# Fitting a nanobody to the strands of ThiS

This site mixes greasy side chains with charges and backbone groups, so a binder must cover the former without stranding the latter away from water. The target is the sulfur carrier protein ThiS from Campylobacterales, and the binder is a nanobody. Every structure here is computed, as is every verdict on whether a swap helps or hurts binding.

Target: MEVVVNGKKMEFPKGSTIEDILNKLQIRDKVMATAVNLEVVKKENWKNFTPQDGDRIEFLQFVGGG

Starting nanobody: QVQLVETGGGLVQPGGSLKLSCAASGSISDINTMGWYRQAPGKQRELVATMFSRGAIYSEDSVKGRFTISRDNAKNTVYLQMNSLKPEDTAVYYCNAQLYTGGLIDYWGQGTQVTVSS

Predicted structure:
């Protein structure tokens, strides 16, 4: 499965959820908000939301202490 | 480099309204999100609302229906319209811009104080 994450093409196994993607990128604990194709996916749904091939995914990461 | 300038804070009574503005300048073409965080005394900074570059909007449940984020792309400015303000909304509100250009980069404004008190 190929998706565009914050403007960069990336590949993940078919059936990967948002939570799976965030864990693979090692940012799950840092992400504050996600959007898929202009729609926000709430944190409670990350385990159950499976992006499709070609989806555009955007993450907001909180980097505390600047 | 991105610079963020916040305006619009102040003192209001409970039930009042304020509109915050955050103007971005500099190398703004790669901004992925612009939004608002707030920090009350003795608390951690928390996300309030953010807008993704493609237009999706996230708002925390505690402000949903009361706060509205919007954007003027021609001015590279985001706004936070705050209605039905409560004393618990009292905090310093920070504008944030987050970019992904070879890595994660955050820019922060200096903050603007919002005080809700009778």
């Amino acid at each position: 499965m190929e998706v565009v994450v914050n403007g960069k093409k990336m590949e993940f196994p078919k059936g990967s959820t948002i939570e799976d993607i965030l864990n693979k990128l090692q940012i799950r604990d840092k992400v504050m908000a996600t959007a898929v194709n202009l729609e926000v996916v709430k944190k409670e749904n990350w385990k159950n939301f499976t992006p499709q091939d070609g989806d555009r995914i955007e993450f907001l990461q909180f980097v505390g202490g600047g | 480099q991105v610079q963020l300038v916040e305006t619009g804070g102040g003192l209001v009574q409970p039930g009042g309204s304020l509109k915050l503005s955050c103007a971005a300048s500099g190398s703004i073409s790669d901004i992925n999100t612009m939004g608002w965080y707030r920090q009350a005394p003795g608390k951690q900074r928390e996300l309030v609302a953010t807008m993704f570059s493609r237009g999706a909007i996230y708002s925390e449940d505690s402000v949903k229906g009361r706060f509205t984020i919007s954007r003027d792309n021609a001015k590279n400015t985001v706004y936070l319209q705050m209605n039905s303000l409560k004393p618990e909304d009292t905090a310093v509100y920070y504008c944030n811009a987050q970019l992904y250009t070879g890595g994660l980069i955050d820019y922060w404004g200096q903050g603007t104080q919002v005080t809700v008190s009778s």

Numbering is sequential along each chain, not an antibody scheme. Each mutant is built on the current lead and compared with it.

## Thr33 to Ile, Asp106 to Ser

The binder's Thr33, in CDR1, rests on the target's Leu60, while Asp106 in CDR3 grazes the target's Val63. Predicted affinity goes up sharply, making this the current lead.

Ile33 keeps the Leu60 contact and Ser106 settles against Val63. CDR2 also gains contacts with the target's Glu39 and Val40. Removing a hydroxyl and a charge from beside hydrophobic residues probably makes them easier to bury.

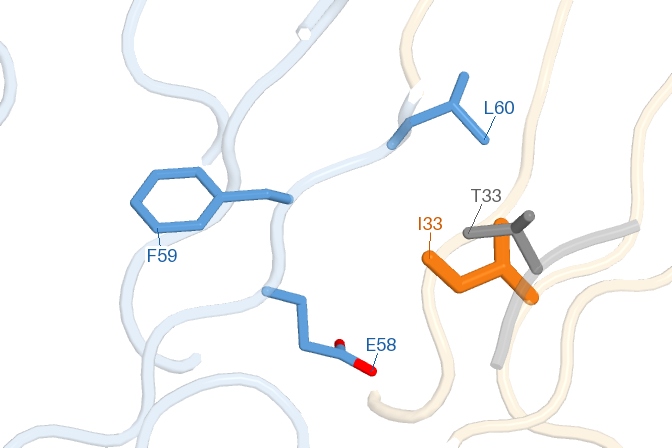
Thr33 to Ile near target Glu58, Phe59 and Leu60, with the old side chain gray, the new one orange and the target blue. Each close-up shows one of several predicted models, with close polar atoms joined by dashes; some don't hold up in repeat predictions, and the text doesn't count them.

## Ile33 to Thr, Ser106 to Ala

The binder's Ile33 and Ser106 touch the target's Leu60 and Val63, respectively. Against the current lead, the computed outcome is strongly negative.

Both contacts survive, but CDR2 loses its new ones with Glu39 and Val40. Evidently removing Asp106 is not enough, which suggests that Ile33 matters, though the Ser hydroxyl may too.

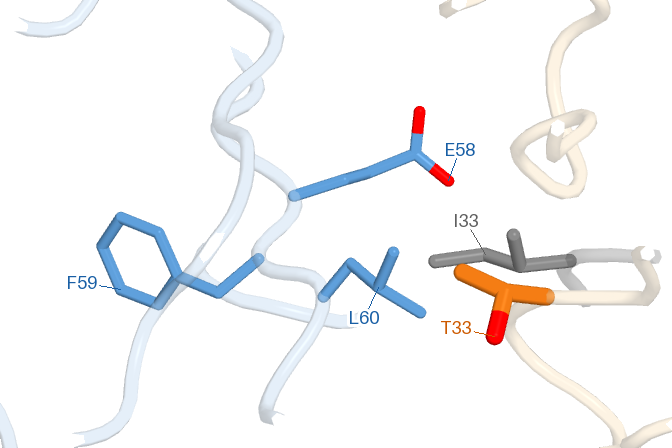
Ile33 to Thr near target Glu58, Phe59 and Leu60.

## Ser53 to Tyr, Ile57 to Asn

In CDR2, Ser53 hydrogen-bonds to the target's Glu58 through both side chain and backbone, and Ile57 brushes the target's Val40. This mutant shows a predicted loss in affinity.

Tyr53 keeps only the backbone bond, and Asn57 stays peripheral. Serine's short reach probably positions a hydroxyl where the much longer tyrosine cannot.

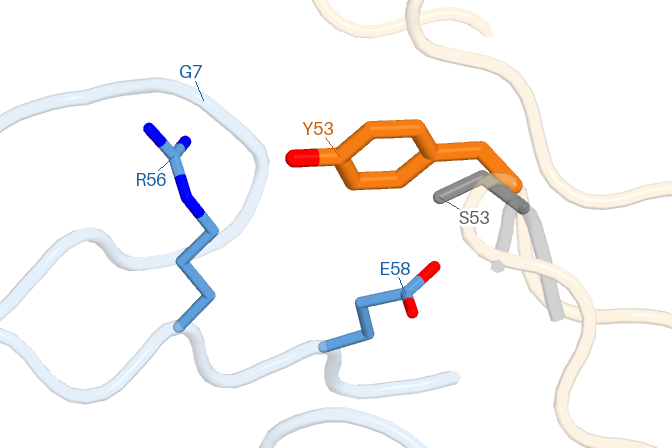
Ser53 to Tyr near target Gly7, Arg56 and Glu58.

## Ser53 to Phe, Arg54 to Thr, Gln98 to Arg

Beside Ser53 and its bonds to the target's Glu58, the binder's Arg54 lies against target Leu38 and Arg56. Gln98 in CDR3 touches target Leu60 and bonds to the Gln61 backbone. With these swaps, interaction is expected to be heavily disfavored.

The model finds no reliable placement, so contacts cannot explain the result. Phe does lack the hydroxyl that served Glu58.

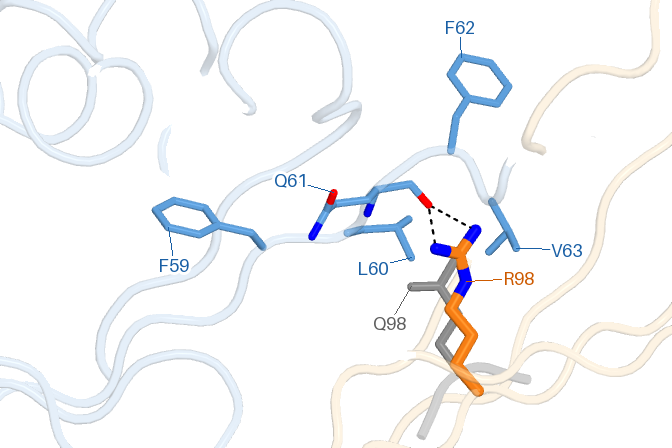
Gln98 to Arg near target Phe59, Leu60, Gln61, Phe62 and Val63.

## Leu104 to Tyr, Ile105 to Arg

In CDR3, Leu104 lies against the target's Gln61 and Val63, while Ile105 makes no lasting contact. The pair strengthens the predicted association and is carried forward.

Tyr104 keeps both contacts and adds a hydrogen bond to the Gln61 backbone. The binder's Tyr100 trades its bond to the target's Phe59 backbone for one to Glu58. Arg105 stays off the target but could influence the loop, so neither swap can claim the gain.

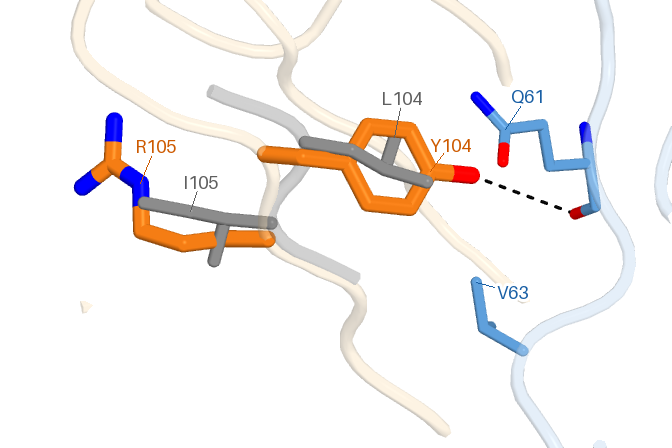
Leu104 to Tyr and Ile105 to Arg, with target Gln61 and Val63.

## Thr50 to Val, Phe52 to Val, Tyr58 to Trp

All three sit in CDR2. Thr50 touches the target's Leu60, and Tyr58 covers its Ala33 and Val40. Phe52 spans target Ala33, Thr34, Ala35, Val40, Glu58 and Leu60. The computed change in binding is a large decrease.

No trustworthy arrangement emerges. Shrinking the central ring while enlarging its neighbor plausibly spoils the fit.

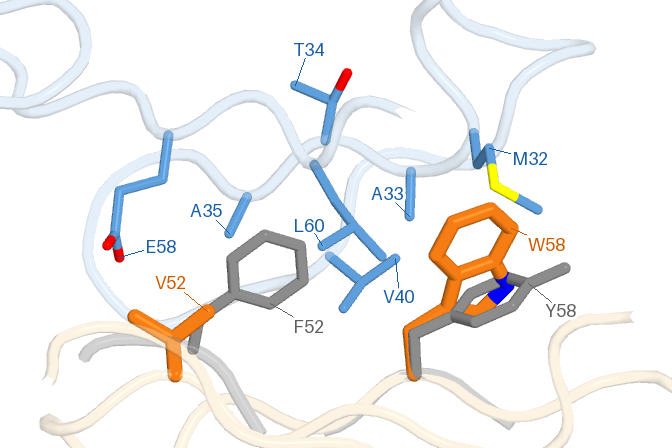
Phe52 to Val and Tyr58 to Trp, laid onto the earlier pose, with target Met32, Ala33, Thr34, Ala35, Val40, Glu58 and Leu60.

## Phe52 to Met, Tyr104 to Thr, Ser106 to His

The binder's Phe52 covers that same broad patch. Tyr104 meets the target's Gln61 and Val63, and Ser106 also touches Val63. Predicted affinity drops steeply.

Met52 keeps most of the patch but misses Val40, as Tyr58 now does. Thr104 bonds to Gln61 but loses Val63, which His106 still touches. Thinner hydrophobic cover at both ends is a likely cause.

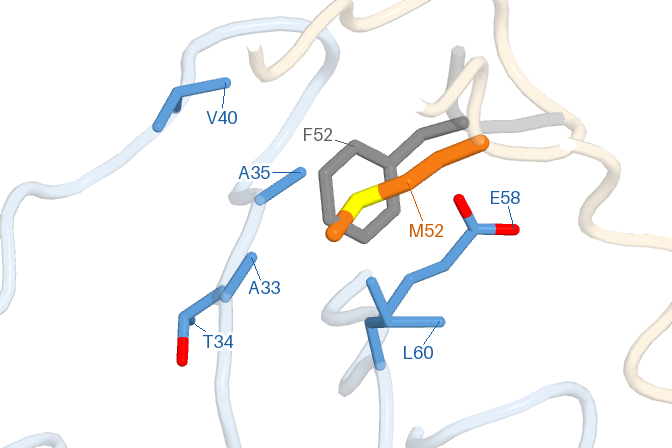
Phe52 to Met near target Ala33, Thr34, Ala35, Val40, Glu58 and Leu60.

## Arg54 to Ser, Ala56 to Arg, Tyr58 to Leu

The binder's Arg54 touches target Leu38 and Arg56, its Ala56 touches Leu38 and Glu39, and its Tyr58 touches Ala33 and Val40. The computed outcome is far worse than for the current lead.

Ser54 and Leu58 only skim the surface. The new arginine bonds to the target's Leu38 backbone but loses Glu39, despite the opposite charge. One added bond apparently cannot repay the lost packing.

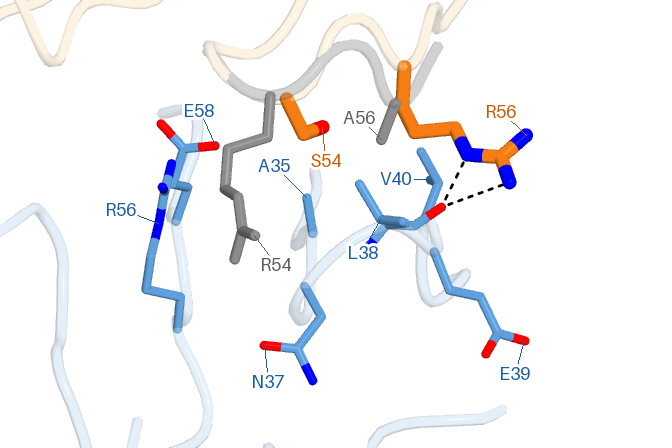
Ala56 to Arg and Arg54 to Ser, with target Ala35, Asn37, Leu38, Glu39, Val40, Arg56 and Glu58.

## Leu99 to Ser, Thr101 to Ala, Tyr104 to Leu

In CDR3, Leu99 and Thr101 have no stable target contact, while Tyr104 touches target Gln61 and Val63 and bonds to the Gln61 backbone. The mutant shows a predicted gain in affinity and becomes the current lead.

Leu104 keeps the packing without the bond, so that bond looks dispensable. In the framework, Asp61 gains a salt bridge to the target's Lys42, and Trp108 bonds to the Val63 backbone. Ser99 and Ala101 stay off the target, but may let the loop seat differently.

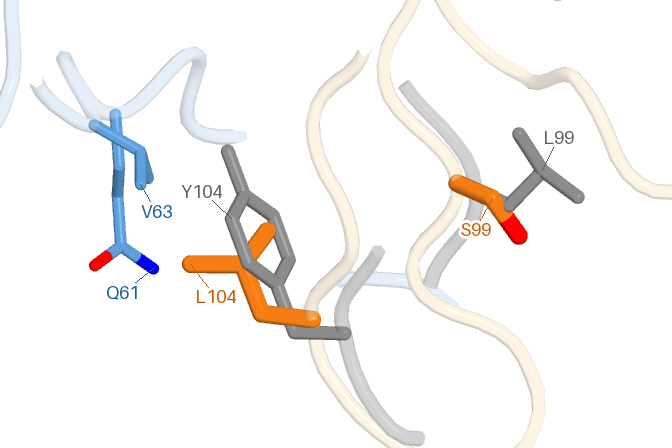
Tyr104 to Leu and Leu99 to Ser, with target Gln61 and Val63.

## Ala56 to Tyr, Tyr100 to Trp

The binder's Ala56 sits against target Leu38 and Glu39. Tyr100 touches target Asn6 and Glu58, hydrogen-bonding to the latter. Interaction is expected to be strongly disfavored here.

The complex cannot be modelled with confidence. Both swaps add bulk and Trp lacks the hydroxyl, so crowding or a lost bond could be responsible.

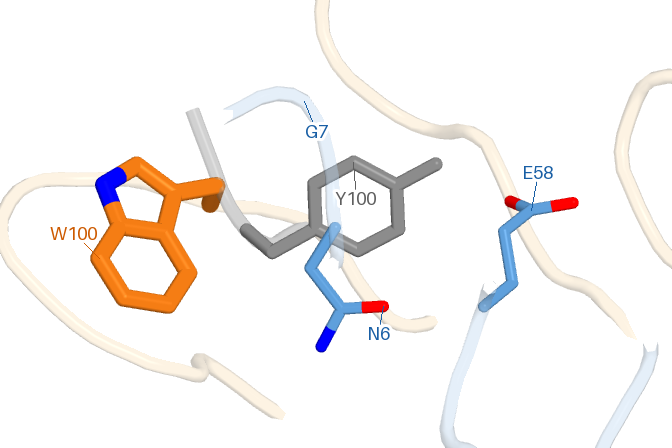
Tyr100 to Trp, laid onto the earlier pose, with target Asn6, Gly7 and Glu58.

## Thr50 to Asp, Asn96 to Gly

The binder's Thr50 rests on the target's Leu60, which Asn96 in CDR3 just reaches. These swaps greatly weaken the predicted association.

Asp50 still meets Leu60, Gly96 makes no lasting contact, and the binder's Trp108 loses its backbone bond. Burying a carboxylate against leucine is probably costly, and glycine may loosen the base of the loop.

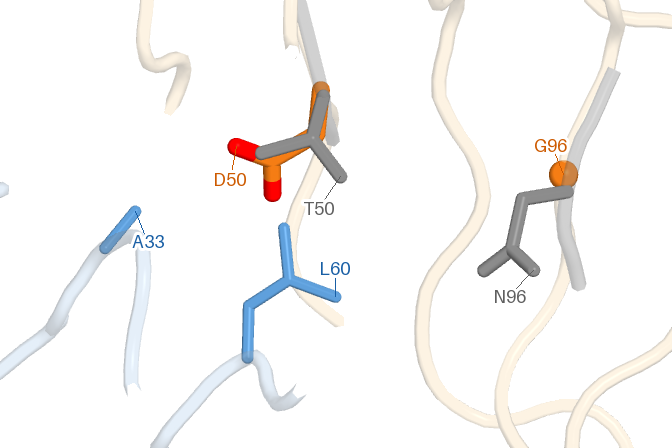
Thr50 to Asp and Asn96 to Gly, with target Ala33 and Leu60.

## Ile33 to Tyr, Arg54 to Gln

The binder's Ile33 contacts target Leu60, and Arg54 lies along Leu38 and the like-charged Arg56. Computed binding decreases substantially.

Tyr33 still reaches Leu60, but Gln54 hardly meets the target. Relieving the charge repulsion brings no net reward, perhaps because arginine's long chain supplies useful packing, or because the ring fits poorly at 33.

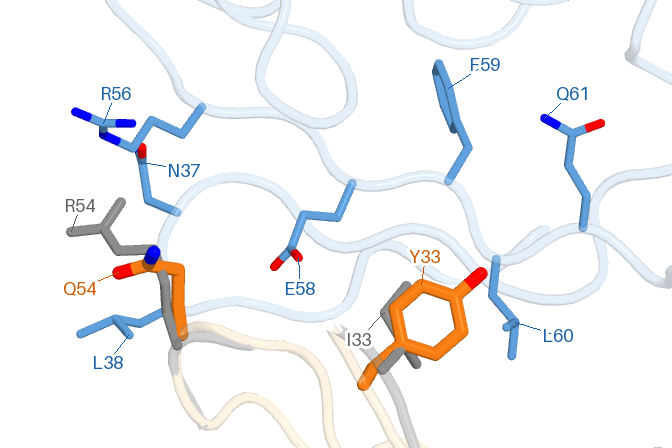
Arg54 to Gln and Ile33 to Tyr, with target Asn37, Leu38, Arg56, Glu58, Phe59, Leu60 and Gln61.

## Gln98 to Tyr, Tyr100 to Thr

The binder's Gln98 touches target Leu60 and bonds to the Gln61 backbone, while Tyr100 reaches Asn6 and bonds to Glu58. Predicted affinity falls a long way.

Tyr98 leans on Leu60 and Gln61 without bonding, and Thr100 retains only Asn6. The binder's Leu104 also loses its contacts, suggesting that these polar anchors help hold CDR3 in place.

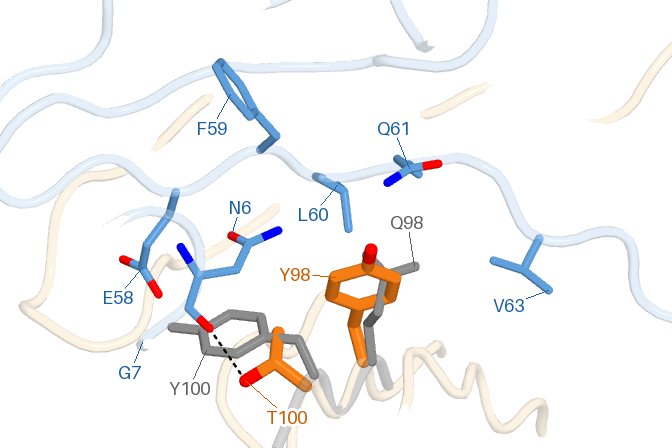
Gln98 to Tyr and Tyr100 to Thr, with target Asn6, Gly7, Glu58, Phe59, Leu60, Gln61 and Val63.

## Asn32 to Tyr, Arg54 to Val

Asn32 in CDR1 grazes the target's Glu58, and Arg54 contacts its Leu38 and Arg56. Against the current lead, the computed outcome is sharply negative.

Tyr32 only brushes target Asn6. Val54 keeps both contacts without the repulsion, so lost packing at 54 is no explanation here. The binder's Tyr100 leaves Glu58 for the Phe59 backbone, which may account for some of the drop.

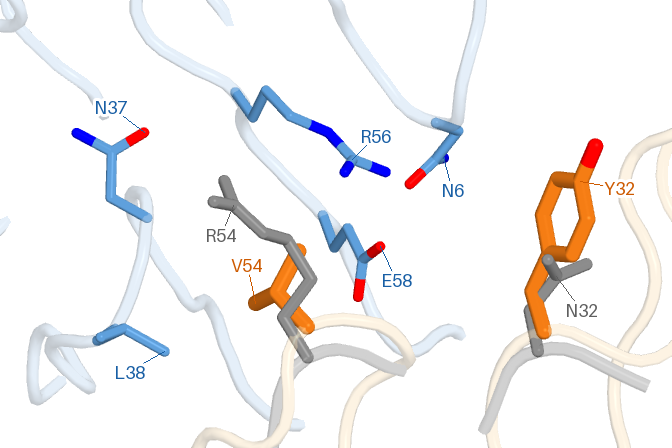
Arg54 to Val and Asn32 to Tyr, with target Asn6, Asn37, Leu38, Arg56 and Glu58.

## Ile31 to Phe, Ser99 to Ile

Neither Ile31 in CDR1 nor Ser99 in CDR3 consistently touches the target. This mutant shows a large predicted loss in affinity.

Phe31 reaches the target's Gly7, while Ile99 stays clear. The binder's Tyr100 leaves Glu58 and its Asp61 loses the salt bridge, so the swaps may shift the whole fit.

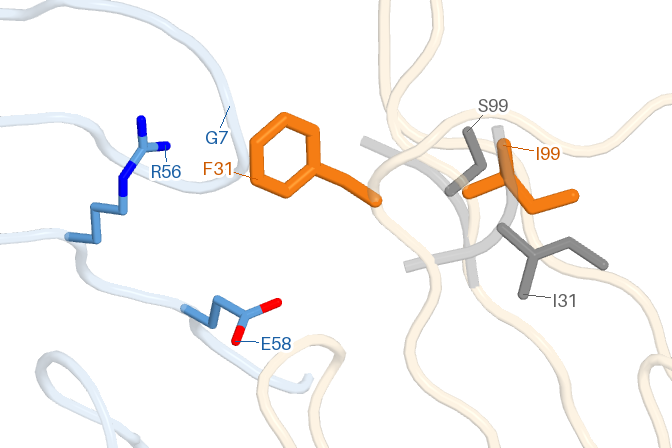
Ile31 to Phe and Ser99 to Ile, with the old binder laid onto the new pose, near target Gly7, Arg56 and Glu58.

## Ile33 to Leu, Ser53 to Arg

The binder's Ile33 meets target Leu60, and Ser53 bonds to Glu58. With this pair, interaction is expected to be much less favorable.

Leu33 keeps its contact, but Arg53 bonds only through its backbone and forms no salt bridge. Tyr100 leaves Glu58, and Asp61 parts from the target's Lys42. Geometry around Glu58 seems to outweigh simple charge matching.

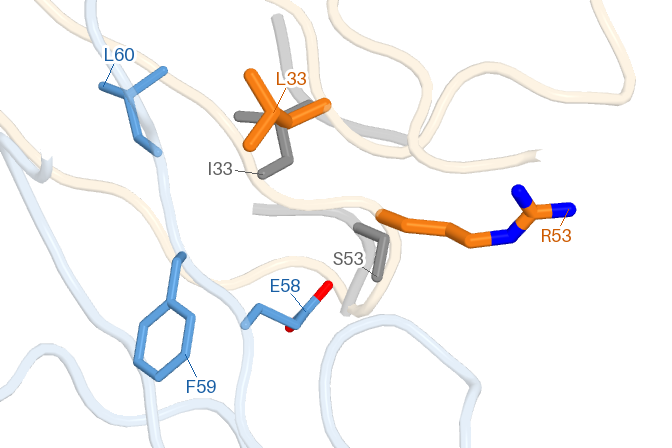
Ile33 to Leu and Ser53 to Arg, with target Glu58, Phe59 and Leu60.

## What this target wants

The best design carries Thr33 to Ile, Leu99 to Ser, Thr101 to Ala, Ile105 to Arg and Asp106 to Ser. Its interface is confidently modelled, and it is predicted to bind far better than the start.

Final nanobody: QVQLVETGGGLVQPGGSLKLSCAASGSISDINIMGWYRQAPGKQRELVATMFSRGAIYSEDSVKGRFTISRDNAKNTVYLQMNSLKPEDTAVYYCNAQSYAGGLRSYWGQGTQVTVSS

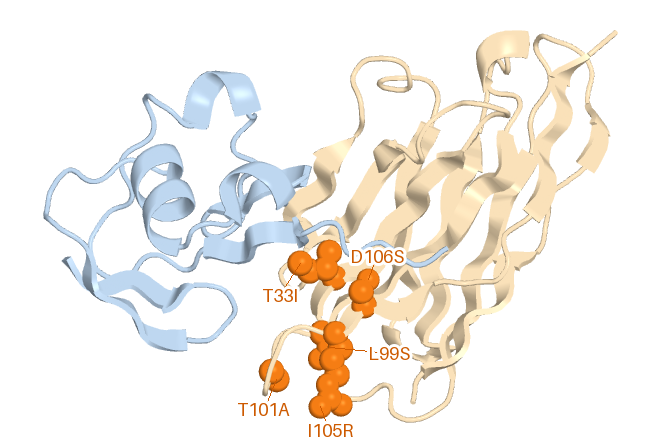
The final complex, with the target pale blue, the binder pale orange and side chains that differ from the start as orange spheres.

Swaps always came in groups, so individual preferences are inferences. The predictions favor uncharged cover over the target's Leu60 from Ile33, Leu47, Thr50 and Phe52, with the rings of Phe52 and Tyr58 extending across target Ala33 and Val40. Around the target's Val63, they favor Leu or Tyr at binder position 104 and a small neutral Ser at 106.

The favored polar anchors are Ser53 and Tyr100 for the target's Glu58, Gln98 for its Gln61 backbone, and Asp61 for its Lys42. Arg54 is worth keeping despite the nearby positive charge, since every mutant replacing it is predicted to bind worse.

The predictions argue against acids beside Leu60 or Val63, bulk at binder positions 53 and 56, and giving up the ring at 52 or the hydroxyl that reaches Glu58 from 100.